A tryptophan in a helix, a few positions from a run of acidic residues, is the landmark of this site on a DUF4375 domain-containing protein from Geobacteraceae. The binder is a nanobody (VHH) of 112 residues. All structures and outcomes here come from computational prediction and assessment of the interface, not from measurement.

Target sequence: MGVMRDVDIIWEELLDAFENRDPELVYLLDRLSGEIYLVPADYDDEGFWQEVAENSDQYLSIPGFDYEQERLLLYQFIQEIDNPHLRDMLTRAYAGKLPYGKVEEILSFYPDEMDHLEALRESHLSERIKRWLEEHDIFESDIL

Starting nanobody: EVQLVESGGGLVQAGGSLRLSCVASGIIFDLVLMAWYRQPPGNERDWVATIVPGYTYYADSVKGRFTVSRDNAKNTLYLQMNSLEPEDTATYYCWDNTNGIWGQGTLVTVSS

The predicted pose of the binder on its target:
Amino acid sequence: MGVMRDVDIIWEELLDAFENRDPELVYLLDRLSGEIYLVPADYDDEGFWQEVAENSDQYLSIPGFDYEQERLLLYQFIQEIDNPHLRDMLTRAYAGKLPYGKVEEILSFYPDEMDHLEALRESHLSERIKRWLEEHDIFESDIL
Amino acid sequence: EVQLVESGGGLVQAGGSLRLSCVASGIIFDLVLMAWYRQPPGNERDWVATIVPGYTYYADSVKGRFTVSRDNAKNTLYLQMNSLEPEDTATYYCWDNTNGIWGQGTLVTVSS
């Protein structure tokens, strides 16, 4: 008799958790209830952490924003741009000391390319979340 | 991609000590919860120890003999095993709760 985790996990809450840029915050999924908790990383409650540690197959920490994935996504996006002038500008901005802000600034004048980048970001985030769910044996039927 | 590689296993006499290491590679800089599990020959995988922010926890069978620790600068999880008993013979696995990833395991054999 296998254990089925028939829970309702809200997709929008998973998106919020995987985009967390605050290193002082931890998102924990309770896979039995489907609830996602937001706690301080330095939360000083031994009883809470004992519960999490003793039930680590129930309480799953959700990874936050993946800066390396974003860096690689930008690199690939720039290489695939057809307009050689834009590609050259973005390549130089990407190689600069503050590349992310410069890349976004340039793209603000190229809305079709900005839309494409956002679509790639959404697709990669969705794939990342689905892979994470699979690694923890969480079924798509549990996601709302 | 995140990978976990355990090392430090081997053959040791009862009463001896071993220190296991689990080196994490890839994008795992913000790991919250890591654990050690072990699988005795022909048996299920058992929980051994867990490290979370500010705290460590142990199965009753190893408490007082094993110590889990972490060196964040080296992305390495350790298990110091003292006063080893033949019942500690198992393949020891490192587990990363955040990424759902297991290491390949390192065999510890404790002879009487």
């Amino acid at each position: 008799m296998g254990v089925m985790r028939d829970v309702d996990i809200i997709w929008e809450e998973l998106l919020d958790a995987f985009e967390n840029r605050d290193p002082e915050l931890v998102y924990l999924l309770d896979r039995l209830s489907g609830e996602i908790y937001l706690v301080p990383a330095d939360y000083d409650d031994e009883g809470f952490w004992q519960e999490v540690a003793e039930n680590s197959d129930q309480y799953l920490s959700i990874p936050g924003f993946d800066y390396e994935q974003e860096r690689l996504l930008l690199y690939q996006f720039i290489q695939e741009i057809d307009n050689p002038h834009l590609r050259d500008m973005l390549t130089r901005a990407y190689a600069g000391k503050l590349p992310y802000g410069k890349v976004e600034e340039i793209l603000s004048f190229y809305p079709d390319e900005m839309d494409h980048l956002e679509a790639l970001r959404e697709s990669h985030l969705s794939e990342r979340i689905k892979r994470w769910l699979e690694e923890h044996d969480i079924f798509e039927s549990d996601i709302l | 991609e995140v990978q976990l590689v355990e090392s430090g296993g081997g053959l040791v006499q009862a009463g001896g000590s071993l220190r296991l290491s689990c080196v994490a590679s890839g994008i795992i800089f913000d790991l919250v919860l890591m654990a050690w599990y072990r699988q005795p020959p022909g048996n299920e995988r058992d929980w051994v120890a867990t490290i979370v922010p500010g705290y460590t926890y142990y199965a009753d069978s190893v408490k007082g003999r094993f110590t889990v620790s972490r060196d964040n600068a080296k992305n390495t999880l350790y298990l110091q095993m003292n006063s080893l008993e033949p019942e500690d013979t198992a393949t020891y696995y490192c587990w990363d709760n955040t990424n759902g990833i297991w290491g390949q395991g390192t065999l510890v054999t404790v002879s009487s």

Numbering runs sequentially along each chain and follows no antibody scheme. At the start, the binder's CDR2 lies against the helix carrying the target's Trp49, while CDR3 hydrogen-bonds to the target's Tyr59, Ser61, Trp132 and His136. Replacements are always in the binder, and each variant is made from and compared with the reference, the best design up to that point.

## Variant 1: P53T, Y55R

The predicted effect of P53T with Y55R is that binding gets much stronger. In CDR2, Thr53 keeps the proline's contact with the target's Trp49 and adds Ala41. Arg55 also rests on Trp49, but trades the tyrosine's hydrogen bonds to the target's Asp44 and Glu46 for bonds to the Ala41 and Tyr43 backbone. A long hydrogen-bond donor plausibly suits this acidic loop, though neither replacement is tested alone. Both carry forward in the new reference.

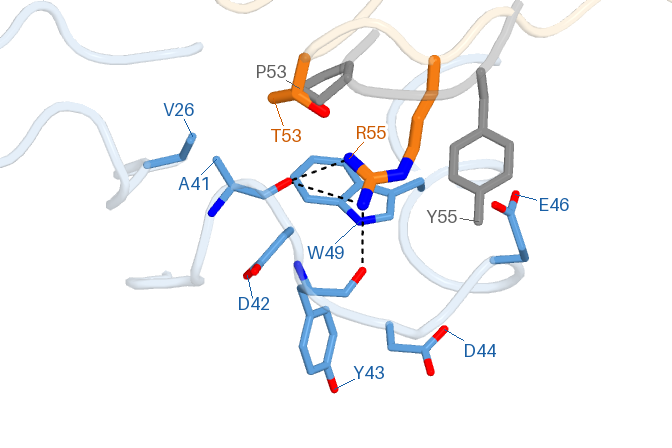
Y55R and P53T near the target's Ala41, Tyr43 and Trp49, with old side chains in gray, new ones in orange and target residues in blue. These views use one predicted model apiece and draw its polar contacts as dashes; the text follows the consensus of the predictions, so the two can differ.

## Variant 2: T50F, Y57R, G100L

If you make T50F, Y57R and G100L, predicted binding drops sharply. The variant has no dependable pose. In the reference, CDR2's Thr50 hydrogen-bonds to the target's Ala53 backbone, Tyr57 covers the helix around Trp49, and the backbone of CDR3's Gly100 bonds to His136. Any of these could be disrupted, and the reference stands.

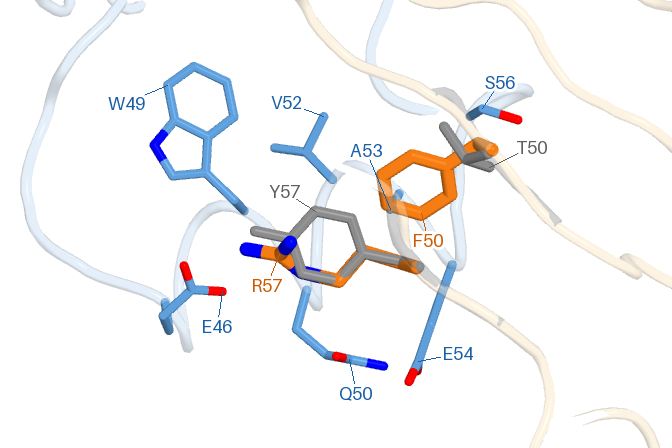
Y57R and T50F laid onto the earlier design's pose, beside the target's Trp49, Gln50 and Ala53.

## Variant 3: N99I, G100H

According to the prediction, the N99I, G100H variant binds far worse than the reference. CDR3 position 99 only grazes the target before and after, while His100 loses the glycine's backbone bond to the target's His136. The binder shifts, and its Leu33 and Tyr37 let go of the target's Ser56. This turn may need glycine's flexibility. Neither replacement is kept.

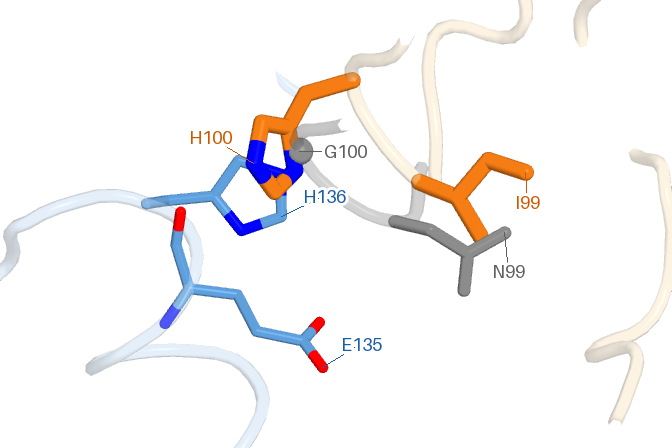
G100H and N99I beside the target's Glu135 and His136.

## Variant 4: L33P, T98I, N99Y

When you put L33P, T98I and N99Y into the binder, modelled affinity falls steeply. No reliable placement emerges. Isoleucine lacks the hydroxyl with which CDR3's Thr98 can bond to the target's Ser61, and proline may distort CDR1 where Leu33 meets the target's Ser56. Asn99 has little contact to lose. The reference is unchanged.

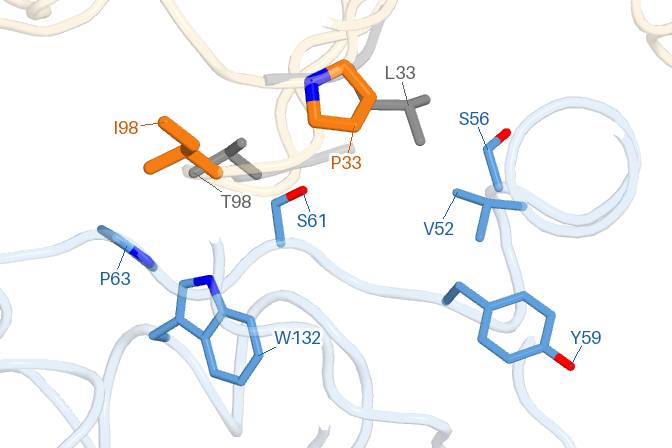
T98I and L33P with the target's Ser56, Ser61 and Pro63.

## Variant 5: Y57N, N99T, G100Y

With Y57N, N99T and G100Y, the binder is predicted to bind much more weakly. Its position on the target is uncertain. Asparagine is probably too small to cover the target's Glu46, Trp49, Gln50 and Ala53 as the binder's Tyr57 does, but Gly100 is also lost again, so the cause stays open. The variant is dropped.

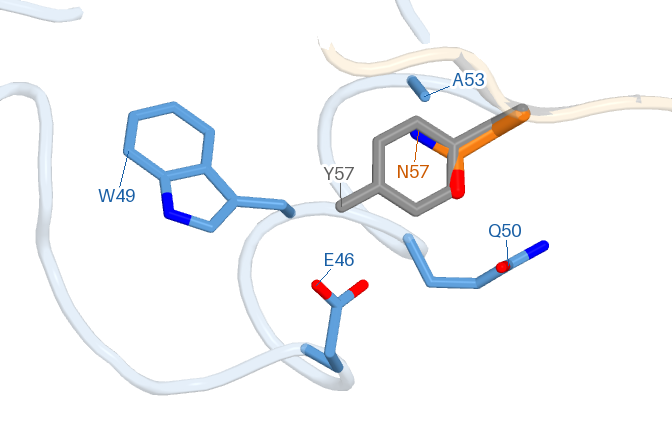
Y57N laid onto the earlier design's pose, with the target's Glu46, Trp49, Gln50 and Ala53.

## Variant 6: L33N, R55N

L33N with R55N greatly weakens predicted binding. The model finds no convincing pose. Asn33 puts a polar amide where leucine rests against the target's Ser56, and Asn55 may fall short of the target's Ala41 and Tyr43 backbone, which arginine reaches. The reference stays.

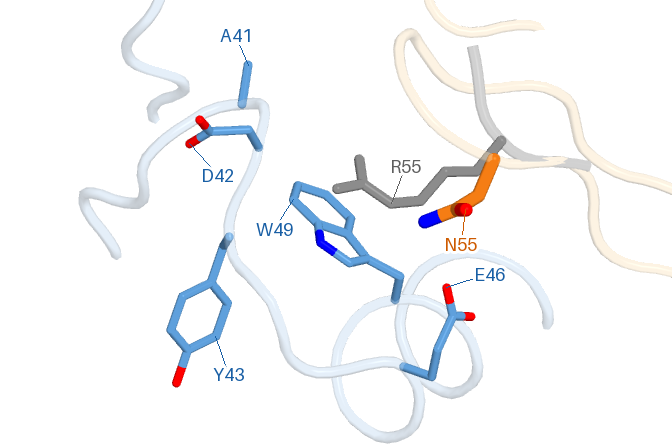
R55N laid onto the earlier design's pose, near the target's Ala41, Tyr43 and Trp49.

## Variant 7: R55I, N99T, G100R

The effect of R55I, N99T and G100R is that predicted binding gets much weaker. The complex cannot be placed with confidence. Isoleucine's side chain cannot donate the hydrogen bonds that the binder's Arg55 makes, and Arg100 adds bulk where glycine approaches the target's His136. Either could matter, and nothing is kept.

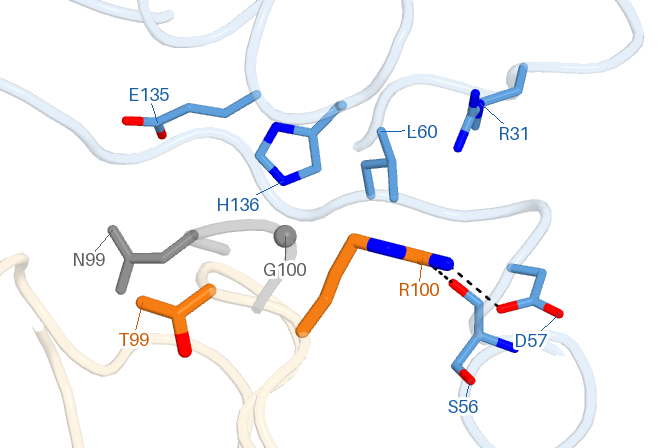
G100R and N99T near the target's Glu135 and His136.

## Variant 8: V32N, L33I, Y57V

If you make V32N, L33I and Y57V, computed binding goes down. In CDR1, Asn32 loses the valine's contact with the target's Ser61, and Ile33 meets Ser61 instead of Ser56. Val57 still touches the target's Gln50 and Ala53 but not Glu46 or Trp49, and the binder's Thr53 also leaves Trp49. Thinner coverage of that helix is a plausible cost. The reference remains.

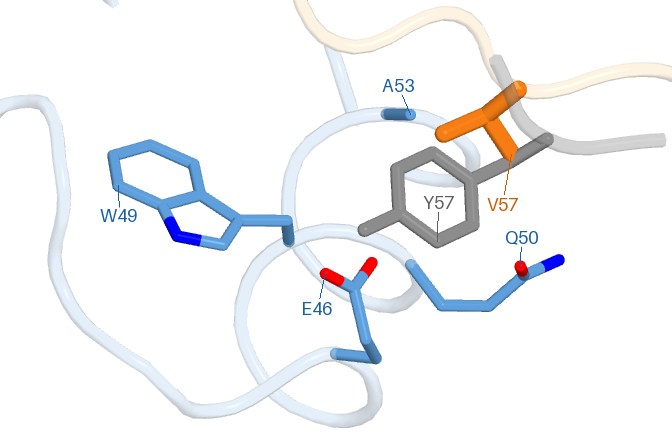
Y57V against the target's Glu46, Trp49, Gln50 and Ala53.

## Variant 9: L33I, T53V, N97H

The L33I, T53V, N97H variant is predicted to bind far worse than the reference. It yields no trustworthy pose. CDR3's Asn97 hydrogen-bonds to the backbone of the target's Ser56, Tyr59 and Ser61, an arrangement that a histidine ring may not reproduce. The milder changes at binder positions 33 and 53 could also contribute. None carries forward.

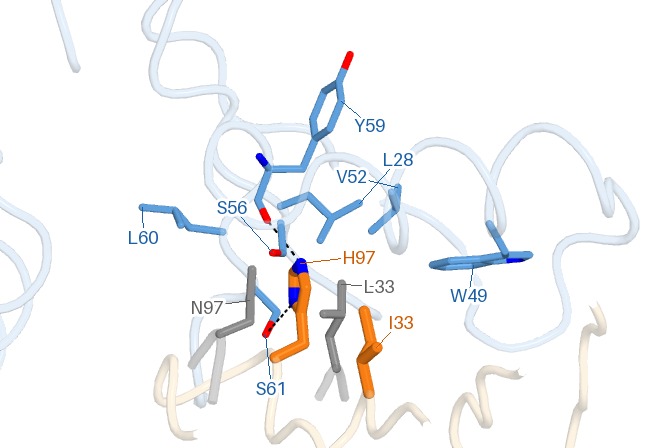
N97H and L33I with the target's Ser56, Tyr59, Leu60 and Ser61.

## Variant 10: V52L, R55S, T98S

When you put in V52L, R55S and T98S, predicted affinity falls a long way. No pose is credible enough to read. Leucine enlarges the binder's Val52 beside the target's Trp49, Ser55 lacks arginine's reach, and Ser98 keeps a hydroxyl but drops a methyl that may help against the target's Pro63. The reference is retained.

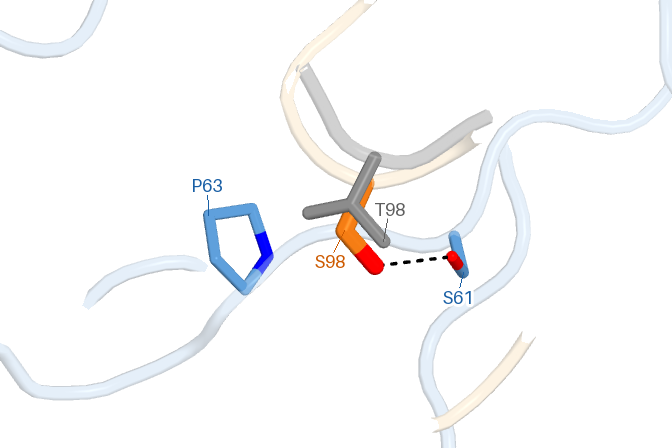
T98S beside the target's Ser61 and Pro63.

## Variant 11: F29Y, L33M, W95Q

With F29Y, L33M and W95Q, the binder is modelled to bind more strongly. The pose shifts. CDR1's Phe29 had no lasting contact, whereas Tyr29 lies against the target's Pro63, Arg128 and Trp132 and bonds to the backbone of the latter two. Met33 moves from the target's Ser56 to its Val52 and Ser61, and CDR3's smaller Gln95 hydrogen-bonds to Ser56. Engaging the Trp132 helix from CDR1 may explain the gain, but the credit cannot be divided. This becomes the reference.

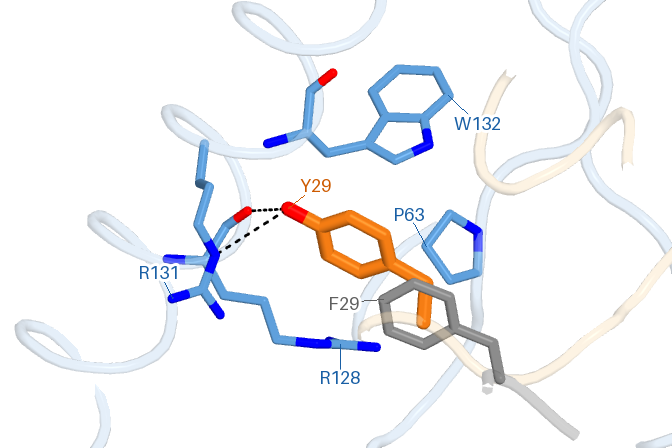
F29Y with the target's Pro63, Arg128 and Trp132, the old binder laid onto the new pose.

## Variant 12: Y29I, Y57K, N99H

Y29I, Y57K and N99H together weaken predicted binding severely. The binder moves, and Ile29 holds none of the tyrosine's contacts. Lys57 forms a salt bridge with the target's Glu46 but gives up hydrogen bonds to Trp49 and the Ala41 backbone, while His99 stays peripheral. The new charge pair apparently cannot offset the loss of both aromatic rings. The reference stands.

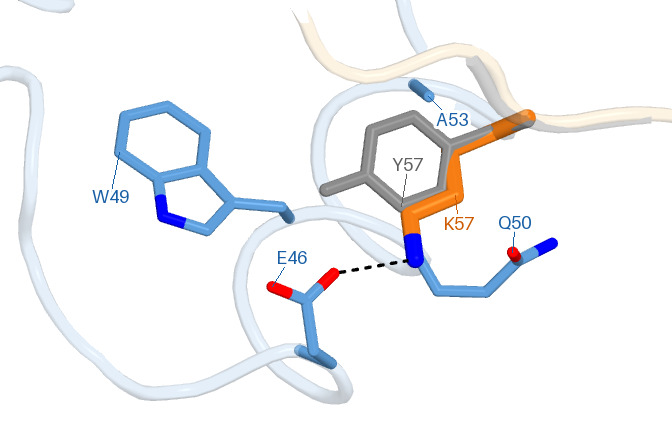
Y57K with the target's Glu46, Trp49 and Gln50, the old binder laid onto the new pose.

## Variant 13: Y29Q, V52L, Y57F

The predicted effect of Y29Q, V52L and Y57F is that binding gets far weaker. In a shifted pose, Gln29 finds no stable partner, and Leu52 keeps the target's Trp49 but loses Val26 and Ala41. Phe57 still lies on Trp49, without the tyrosine's hydrogen bonds. This suggests that a ring alone may not suffice at binder position 57, though the other losses confound it. The variant is set aside.

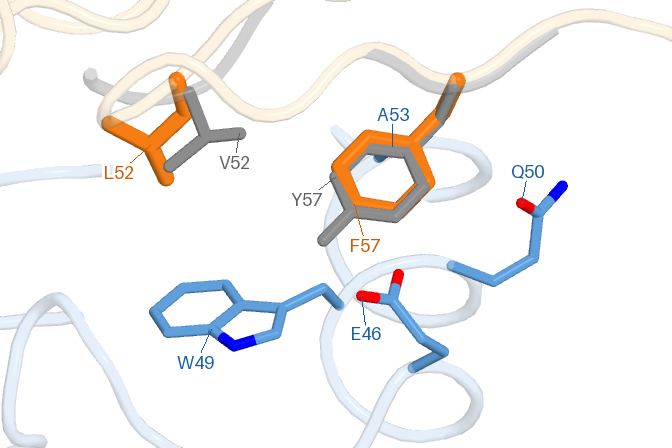
Y57F and V52L near the target's Trp49, Gln50 and Ala53, the old binder laid onto the new pose.

## Variant 14: Y29F, D30Q, R55Y

If you make Y29F, D30Q and R55Y, predicted binding goes up. Phe29 keeps the tyrosine's packing and adds the target's Arg131, so the hydroxyl looks dispensable in this pose. CDR1's Asp30 only brushed the target, but the longer, neutral Gln30 rests on Pro63 and bonds to Arg128 and the Gly64 and Phe65 backbone.

The binder's Arg55, by now salt-bridged to the target's Glu24 and Asp42, gives way to a tyrosine that bonds to Glu24 and lies against Glu24, Ala41 and Asp42. Gln30 is a plausible but unproven source of the gain. All three replacements enter the new reference.

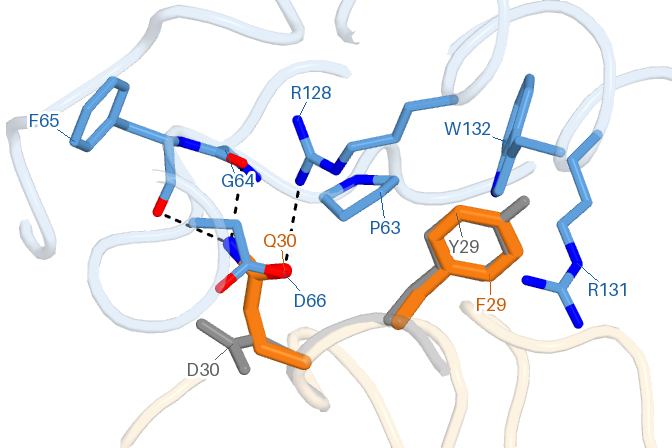
Y29F and D30Q with the target's Pro63, Gly64, Phe65, Arg128 and Trp132.

## Variant 15: F29Y, T50I, Y58S

According to the prediction, the F29Y, T50I, Y58S variant binds about as well as the reference. Tyr29 regains a bond to the target's Trp132 backbone, and Ile50 packs against Trp49 and Ala53, where threonine hardly made contact. However, Ser58 loses the backbone bond to the target's Glu46, and the binder's Gln30 loses its bonds to Phe65 and Arg128. Gains and losses may cancel, and the reference stays.

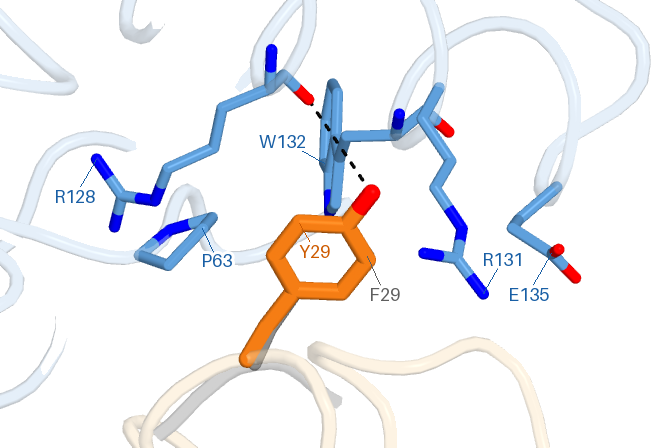
F29Y among the target's Pro63, Arg128, Arg131 and Trp132.

## Variant 16: Q30N, V32K, N99R

When you put Q30N, V32K and N99R into the binder, expected affinity falls sharply. The pose becomes unreliable. Asn30 may be too short for the glutamine's hydrogen bonds, and Lys32 brings a charge where valine fits against the target's Val26 and Ser61. Arg99 replaces a marginal contact. None is kept.

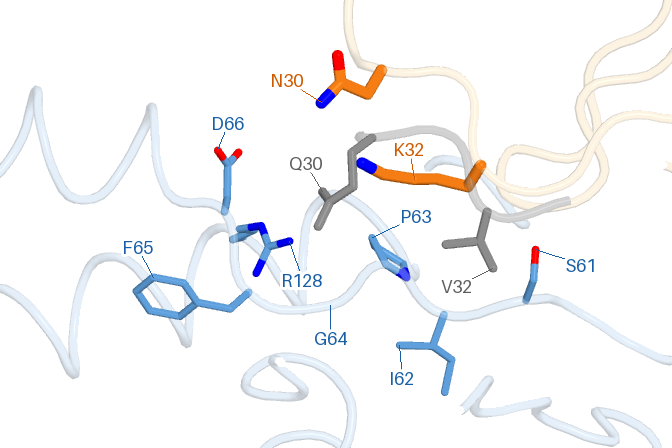
V32K and Q30N laid onto the earlier design's pose, near the target's Ser61, Pro63, Gly64 and Arg128.

## Variant 17: Y58F, N97V

With Y58F and N97V, the binder is predicted to bind much more weakly. Phe58 preserves the backbone bond to the target's Glu46. Val97 touches the target's Val52 and Ala53 but loses the asparagine's bonds to Ser56, Tyr59 and Ser61. The pose shifts, and the binder's Phe29 leaves Pro63, Arg131 and Trp132. The missing amide is the likelier cause, and the reference holds.

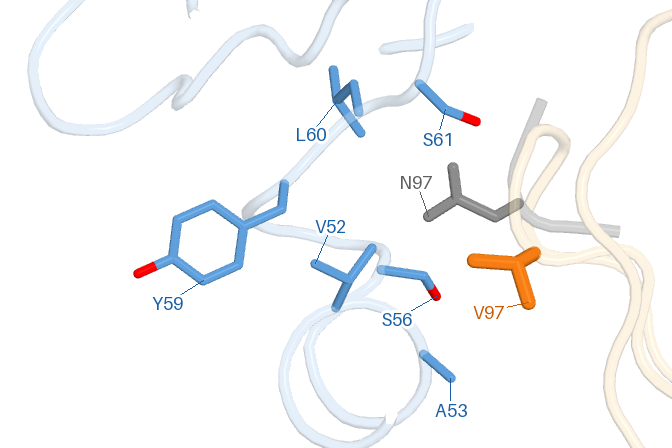
N97V with the target's Val52, Ala53, Ser56, Tyr59 and Ser61.

## The resulting design

The best design is variant 14, which has a confidently modelled interface and is predicted to bind far better than the starting nanobody. Because positions 29 and 55 return to their original residues, its net replacements are D30Q, L33M, P53T and W95Q.

Final nanobody: EVQLVESGGGLVQAGGSLRLSCVASGIIFQLVMMAWYRQPPGNERDWVATIVTGYTYYADSVKGRFTVSRDNAKNTLYLQMNSLEPEDTATYYCQDNTNGIWGQGTLVTVSS

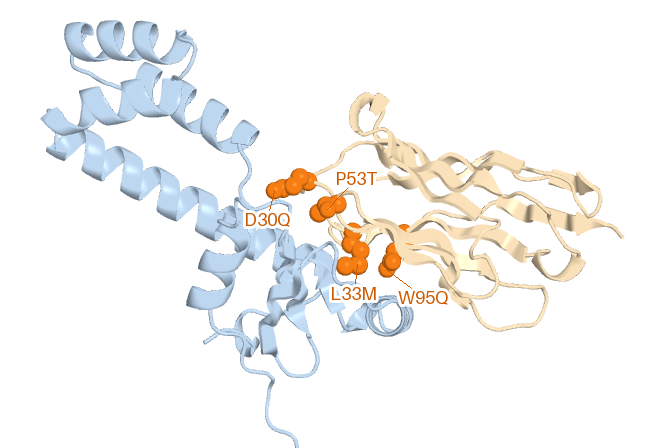
The whole final complex, with the target in pale blue, the binder in pale orange and the side chains that differ from the start as orange spheres.

## What this target wants

The predictions favor a binder that spans the target's Trp49 helix, Ser61 strand and Trp132 helix. Since every variant combines replacements, preferences at single positions are inferences.

Around the target's Trp49, they favor compact Val52 and hydrogen-bonding, aromatic Tyr57 in CDR2, with Met33 from CDR1 alongside. Binder position 55 suits a large polar side chain, tyrosine or arginine, facing the acidic loop. Along the target's strand, they favor the amide of Asn97 and the hydroxyl of Thr98, with Gln95 bonding to the target's Ser56 and nonpolar Val32 against Val26 and Ser61. Near the target's Pro63, Arg128 and Trp132, they favor phenylalanine or tyrosine at binder position 29 and glutamine at 30.

The changes to avoid are those seen only in variants with weaker predicted binding: replacing the binder's Tyr57, Asn97 or Thr98, shortening position 55, making position 32 polar, or putting a bulky residue in place of Gly100. Salt bridges with the target's acidic residues appear less useful than close packing combined with hydrogen bonds to its backbone.